Researcher: The target is a blue (type 1) copper domain-containing protein from Chloroflexota: MFVFKKMYAGLIAVGLLLTACGGQTAAKVENVTITLTEFGVKSSVTDFKVGIPYRFNVTNNGSIAHEIMLMPPLTEDAIGMGMDTGALDEMALAMIEADELTPGATKSFDYTFNETAPAGTLEFACHIPGHYEAGMNLPITVK

The starting design is a 77-residue minibinder: DEEERRRRRIRREIEEILRLLIRAAEKVDPGSEEYKEMVDYIIIVDYMLENGKDLERLLRFLKSKNVQREIRRILGR

Here is the predicted structure of the unmutated complex.
């Protein structure tokens, strides 16, 4: 067991040295603009690709706080029961909480998709109580 | 006809809950978290009544145990 760890550590160290420490900052990030309103989500891109580093720039153009969560759509059963906030957090691949997206705020996060997502399996949504039910979601795809 | 009557009944139920939300907001301190919550629900209701879509979904949300418990707690019922 311990012999395998030492061998892997050596390979990892060599690989990191050959890739140079500055390589991470040279990758060009694709910017995506997301705009929140009462009660909608708009994005400059809705068809994403696996392996592309995206920067999501989220602006709240509304008059009340909103959030954004990258996650699967809720089922009709989950909508009717009022989802627990802890369960929603565990489903989210990325999020910006409402206390960071007050009216007029702009916040950013970086995200790279690691797997495909066909239509109907992934969306951006606001899950502040009542906002999702008002239709505050934007379906996306990843290929 | 039948669907239009159902939509009108749903709208009427939502409007009745809207009146309770307004009364609840009037009973609490405007600086309180309860006030912010009631006002947020009022804004959602006004929006969806004006846009006319998914009113069954809105009514189901407003009648959920969490929302109804908060309204009753504030109104003392």
């Amino acid at each position: 067991m311990f012999v395998f760890k030492k061998m892997y550590a050596g390979l990892i160290a060599v690989g990191l040295l050959l890739t140079a420490c500055g390589g991470q900052t040279a990758a060009k990030v694709e910017n995506v603009t997301i705009t929140l309103t009462e009660f909608g989500v708009k994005s400059s891109v809705t068809d994403f690709k696996v392996g592309i580093p995206y920067r999501f720039n989220v602006t709240n153009n509304g008059s009340i706080a909103h959030e954004i969560m990258l996650m699967p759509p809720l089922t009709e059963d989950a909508i009717g029961m009022g989802m627990d906030t802890g369960a929603l957090d565990e489903m989210a691949l990325a999020m910006i909480e409402a206390d960071e997206l007050t009216p007029g705020a702009t916040k950013s996060f970086d995200y790279t998709f690691n797997e495909t997502a066909p239509a109907g399996t992934l969306e951006f949504a606001c899950h502040i109580p009542g906002h999702y039910e008002a239709g505050m979601n934007l379906p996306i795809t990843v290929k | 006809d039948e669907e239009e009557r159902r939509r009108r009944r749903i709208r009427r139920e939502i409007e009745e809950i809207l009146r309770l939300l307004i009364r609840a907001a009037e009973k609490v301190d405007p600086g309180s978290e309860e006030y912010k919550e009631m006002v947020d629900y009022i804004i959602i209701v006004d929006y969806m009544l004006e846009n006319g879509k998914d009113l069954e979904r809105l009514l189901r949300f407003l009648k959920s145990k969490n929302v109804q418990r908060e309204i009753r707690r504030i109104l003392g019922r």

How does it sit?

Modeller: All structures and outcomes here are computed, and none has been checked by experiment. On binder helix 2, I43, I44 and Y47 gather around target F39, with I44 also reaching G130 and H131, and M48 rests on target A134. On helix 3, R57 lies against target I79 and E133, R60 forms a salt bridge with E76, and F61 covers P129, G130 and E133.

Researcher: Taking that as the parent sequence, what are I to V at position 43, Y to L at 47 and R to Q at 60 likely to do to binding?

Modeller: Likely diminish it greatly, with no reliable pose. Two side chains on target F39 shrink and the charge pairing with E76 goes, but their effects can't be separated.

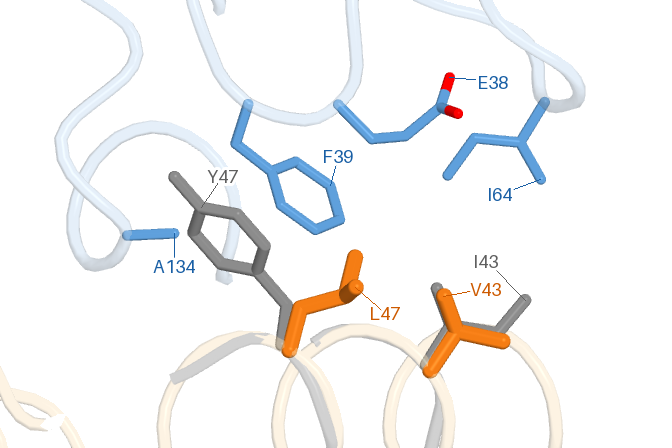
Binder edits at 43 and 47, overlaid on the parent's pose near target E38 and F39, with old side chains gray, new ones orange and target residues blue. The close-ups each come from a single predicted structure, whose polar contacts are dashed; the discussion ignores those that don't recur across predictions.

Researcher: Do I to A at position 10, D to N at 40 and Y to H at 47 enhance affinity?

Modeller: Yes, greatly, in the prediction. D40 has no steady partner, whereas N40 hydrogen-bonds to target H131 and the P129 backbone, plausibly because an amide can donate hydrogen bonds. H47 keeps target F39 but leaves E38, and position 10 stays off the interface. All three edits enter the parent sequence.

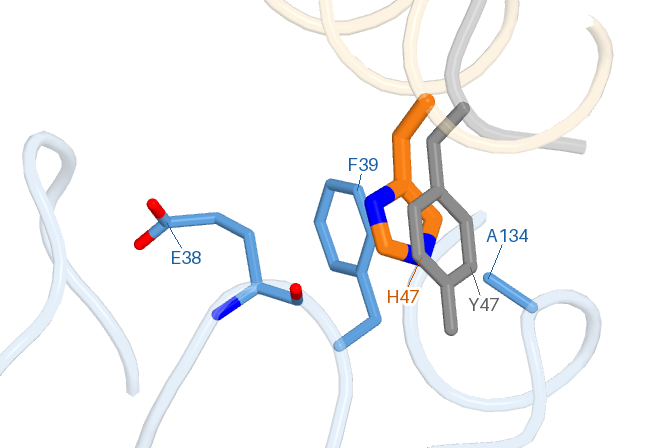
Y to H at position 47, with target E38 and F39.

Researcher: I only have budget for improvements. Do I to R at position 43, R to Y at 57 and F to Y at 61 qualify?

Modeller: They don't; predicted binding drops sharply. R43 gains a salt bridge with target E38, Y57 lies on I79 and E133, and Y61 trades P129 for a hydrogen bond to the G130 backbone. These contacts don't readily explain the drop.

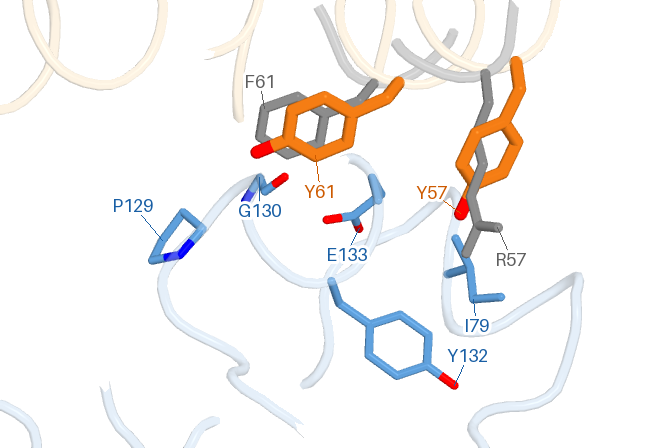
The edits to Y at 57 and 61, with target I79, P129, G130 and E133.

Researcher: Good or bad for binding: I to Q at position 43, F to E at 61 and N to P at 66?

Modeller: Predicted to be very bad, with no trustworthy placement. Nonpolar contacts on target I64 and P129 lose their hydrophobic side chains, E61 could repel target E133, and proline may disturb binder helix 4.

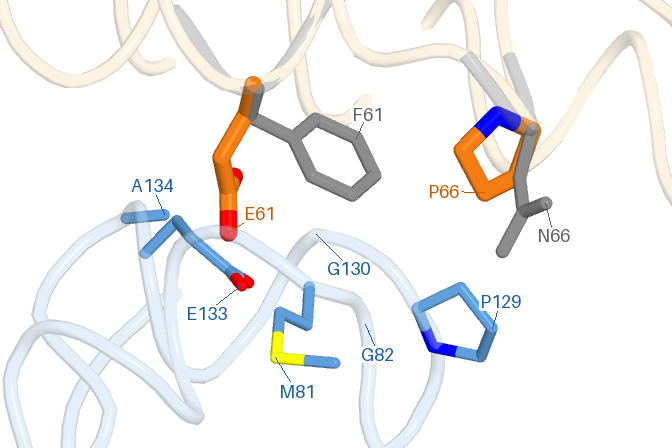
F to E at 61 and N to P at 66, overlaid on the parent's pose near target M81, P129 and E133.

Researcher: How do I to V at position 44 and S to N at 64 alter recognition of the target?

Modeller: Modelled recognition improves. The smaller V44 keeps target F39 and G130 while releasing H131. Loop residue 64, previously without a steady contact, hydrogen-bonds to the target's G80 backbone, and binder R60 now bonds to the backbone of E76 and I79. Both edits carry forward.

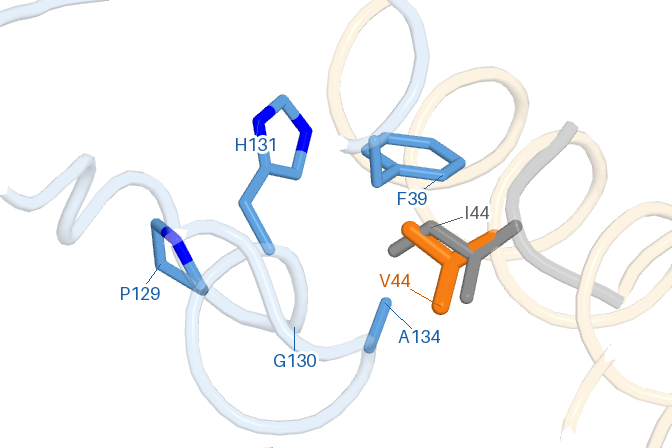
I to V at position 44, with target F39, G130 and H131.

Researcher: Tell me what E to D at position 34 and R to N at 57 do to affinity.

Modeller: They leave predicted affinity about unchanged, so the parent stays. Position 34 has no steady contact either way. N57 keeps target I79 but gives up E133, and binder N64 loses its bond to G80.

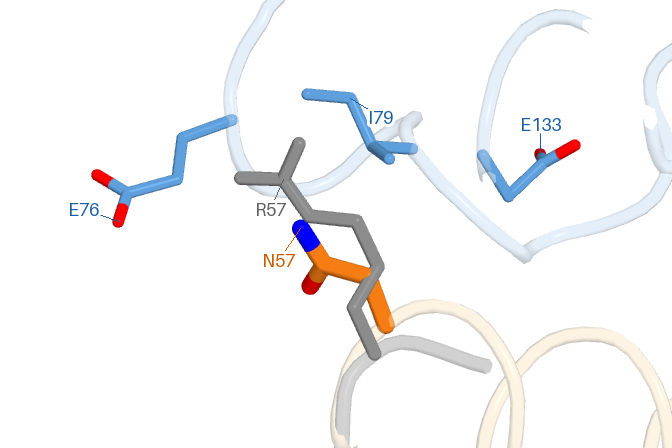
R to N at position 57, with target I79 and E133.

Researcher: What's the likely effect of N to Q at position 51, D to N at 54 and R to N at 57?

Modeller: Likely diminished binding. Position 51 still has no steady partner, and N54 only grazes target E133. Little seems to offset N57 leaving E133 and binder N64 losing G80.

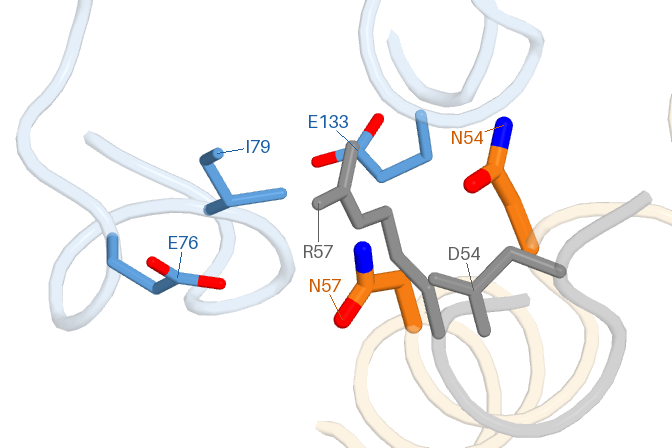
The edits to N at 54 and 57, with target I79 and E133.

Researcher: Is affinity enhanced by Y to L at position 41, V to T at 44 and R to K at 57?

Modeller: No, the prediction is much diminished. The binder shifts: L41 meets target M83 and P129, K57 loses I79, and T44 swaps F39 and G130 for a hydrogen bond to H131. Binder N40 loses both its hydrogen bonds, which may outweigh the new one.

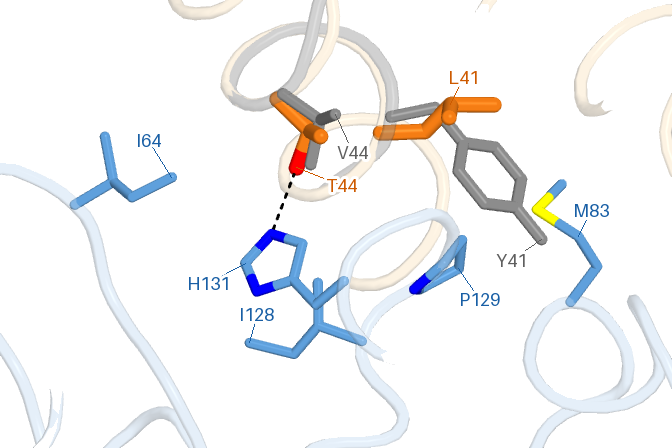
Y to L at 41 and V to T at 44, with the parent overlaid on the new pose near target M83, P129 and H131.

Researcher: Do R to H at position 60 and F to H at 61 earn a place in my budget?

Modeller: They don't; computed binding falls steeply and the pose is uncertain. Histidine may be too short to replace R60's bonds to the target backbone, and too polar to replace F61 over P129 and G130.

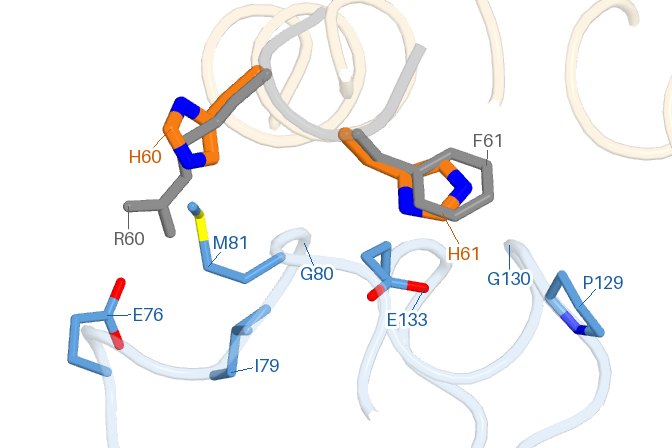
The edits to H at 60 and 61, overlaid on the parent's pose near target E76, I79 and P129.

Researcher: Good or bad: V to K at position 39, V to I at 44 and R to N at 57?

Modeller: Very bad, by prediction, with no dependable pose. Binder V39 has no steady target contact to lose, and isoleucine at 44 sits on target F39 in earlier designs, so contacts don't identify the cause.

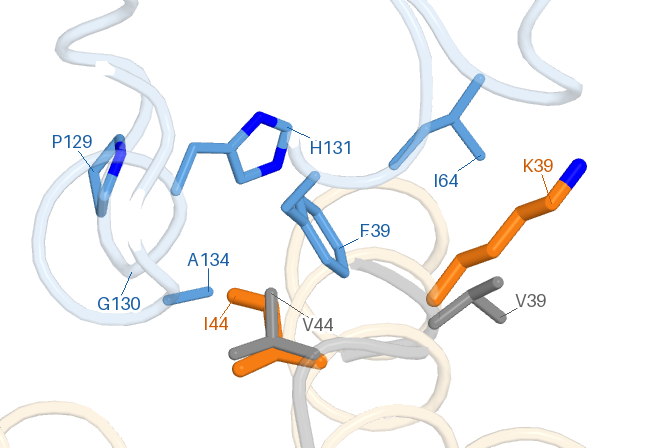
V to K at 39 and V to I at 44, with target F39, I64 and G130.

Researcher: How does recognition change with M to V at position 48 and R to N at 57?

Modeller: It worsens greatly in the model. The binder moves, V48 loses target A134, and N57 merely brushes E133. Binder R60's backbone bonds and F61's contact with G80 also go. Shortening both side chains may leave this edge poorly supported.

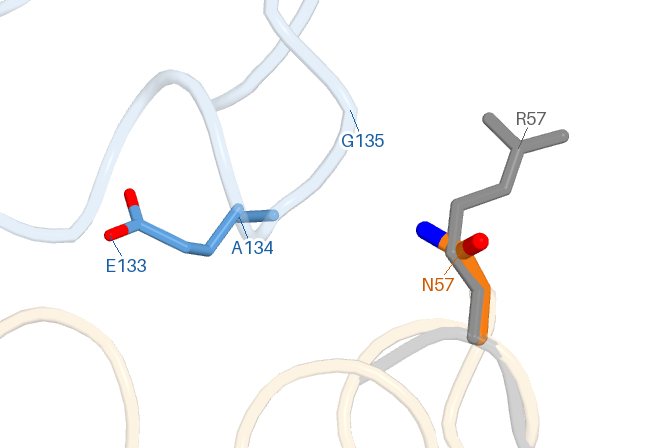
R to N at position 57, with the parent overlaid on the new pose near target E133 and A134.

Researcher: Tell me what V to S at position 44, R to H at 57 and F to M at 61 do to affinity.

Modeller: They lower predicted affinity sharply, leaving no credible pose. Serine offers target F39 little nonpolar surface, and methionine lacks the flat ring that covers P129 and G130. Either could matter.

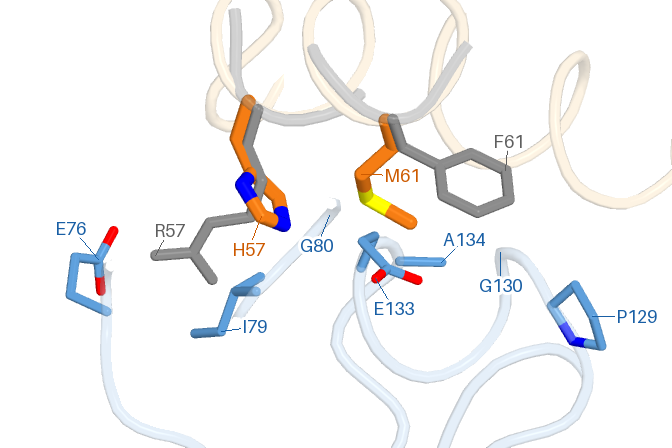
R to H at 57 and F to M at 61, overlaid on the parent's pose near target I79, P129 and E133.

Researcher: What are V to I at position 44, H to R at 47 and R to A at 57 likely to do?

Modeller: Likely diminish binding greatly; the placement is unresolved. Position 47 loses its ring beside target F39, and alanine probably can't reach I79, though no edit is isolated.

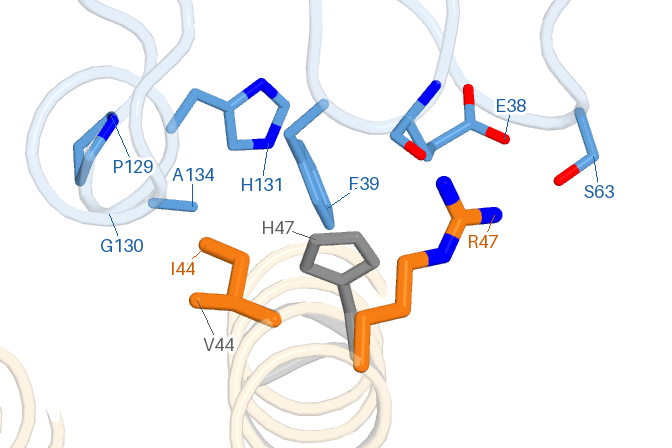
V to I at 44 and H to R at 47, overlaid on the parent's pose near target F39 and G130.

Researcher: Does the candidate with Y to L at position 41, R to W at 57 and N to F at 64 show enhanced affinity?

Modeller: No, predicted affinity is far lower. L41 loses even a light touch on target P129, and W57 keeps only E133. F64 rests on target M81, but its ring can't hydrogen-bond to G80. Binder R60 also loses its backbone bonds, so bulk seems a poor substitute.

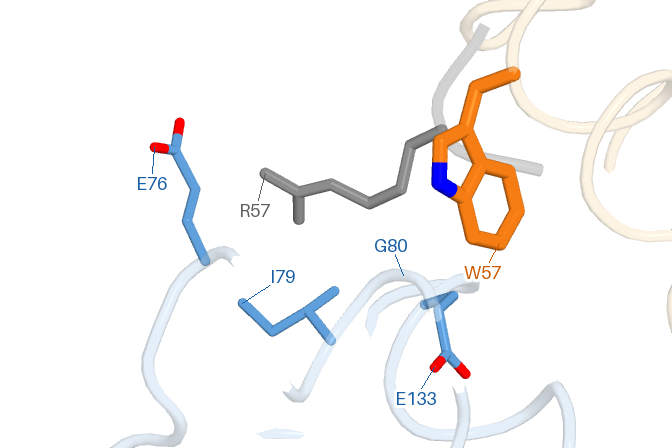
R to W at position 57, with target I79 and E133.

Researcher: Do M to V at position 48, D to N at 54 and R to N at 57 qualify for my budget?

Modeller: They qualify; predicted binding goes up, and this becomes the parent sequence. N54, in a loop, now lies against target A134 and hydrogen-bonds to its backbone. V48 holds A134 and N57 holds I79, although binder N64 loses G80.

The earlier candidate with only V48 and N57 fares far worse, so N54 makes the difference here, perhaps also by removing a negative charge near target E133. Yet N54 and N57 do poorly alongside M48 and Q51, so the benefit depends on its neighbours.

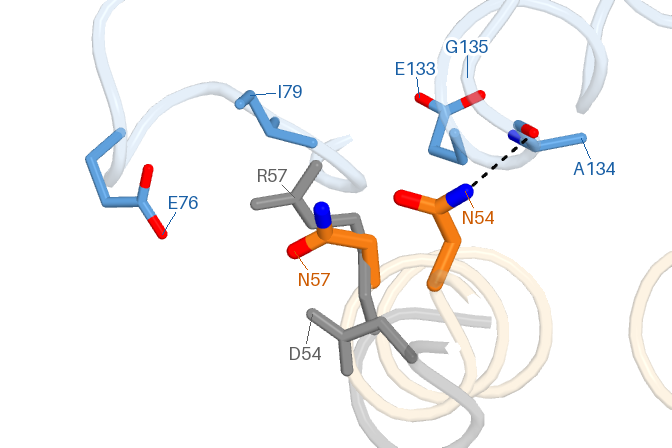
The edits to N at 54 and 57, with target I79, E133 and A134.

Researcher: Good or bad: I to L at position 43, N to L at 54 and F to V at 61?

Modeller: Predicted to be very bad, with no settled pose. L43 changes the shape against target F39 and I64, L54 lacks the amide that bonds to A134, and V61 probably covers too little of P129 and G130.

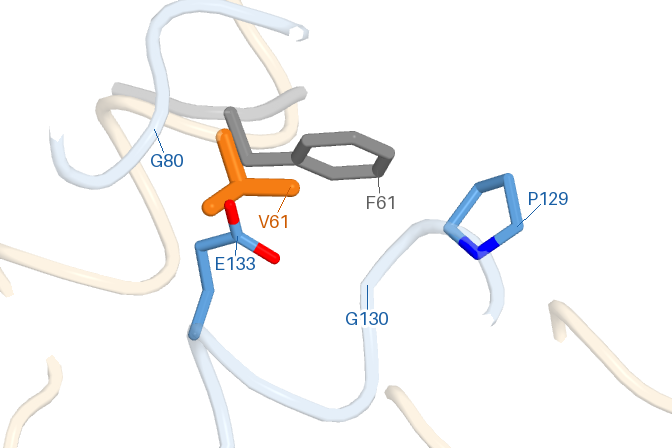
F to V at position 61, overlaid on the parent's pose near target P129, G130 and E133.

Researcher: How do N to L at position 40, N to G at 54 and N to S at 64 alter recognition?

Modeller: Computed recognition worsens greatly. L40 meets target I64 instead of bonding to P129 and H131, G54 loses A134, and S64 touches M81 without the parent's hydrogen bond to its backbone. New bonds elsewhere, to target G80 and G82, apparently don't compensate.

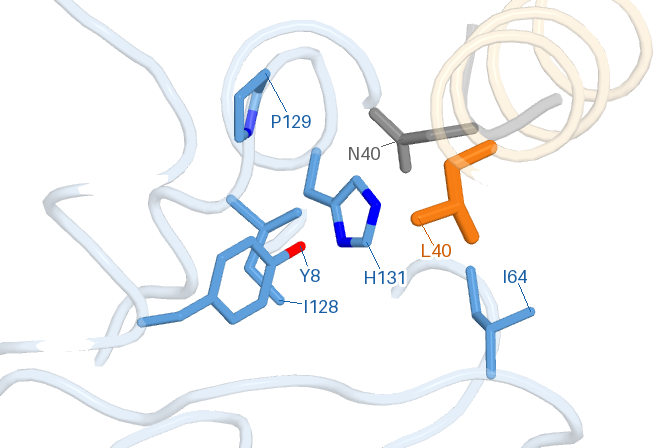
N to L at position 40, with target I64, P129 and H131.

Researcher: Tell me what I to F at position 43 and N to H at 57 do to affinity.

Modeller: They leave predicted affinity roughly unchanged, so the parent stays. F43 keeps target I64 but loses F39. H57 keeps I79, adds E133 and hydrogen-bonds to E76, which also forms a salt bridge with binder R60. Gains and losses may cancel.

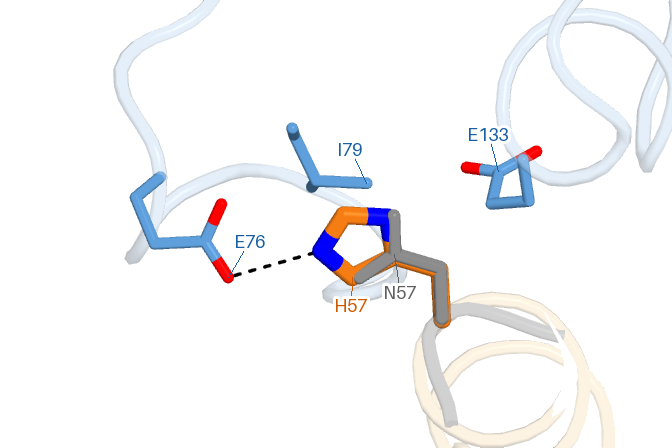
N to H at position 57, with target E76, I79 and E133.

Researcher: Which design is best overall?

Modeller: The parent that gains V48, N54 and N57 has a confidently modelled interface and is predicted to bind far better than the start: DEEERRRRRARREIEEILRLLIRAAEKVDPGSEEYKEMVNYIIVVDHVLENGKNLENLLRFLKNKNVQREIRRILGR

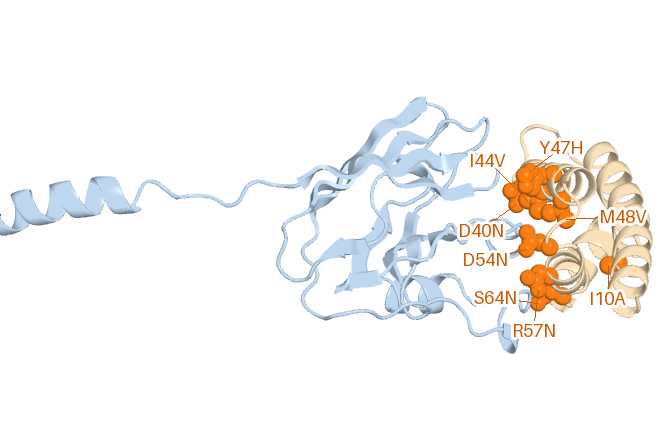
The final complex, with the target pale blue, the binder pale orange and side chains that differ from the start as orange spheres.

Researcher: What does this target want from a binder?

Modeller: The predictions favor a nonpolar centre ringed by hydrogen bonds, mostly to the target's backbone. Binder I43, V44 and the H47 ring cover target F39, V48 meets A134, and F61 spans G80, P129, G130 and E133. Around them, asparagines suit position 40 for target P129 and H131, 54 for A134 and 64 for M81, while the long R60 reaches the backbone of E76 and I79. Position 57 is more tolerant, taking R, N or H against I79 in the right setting.

The predictions argue against replacing F61, shortening R60, making 43 or 44 polar, or stripping the amides from those three asparagines, though each warning comes from combined edits. Extra contacts alone don't ensure better predicted binding.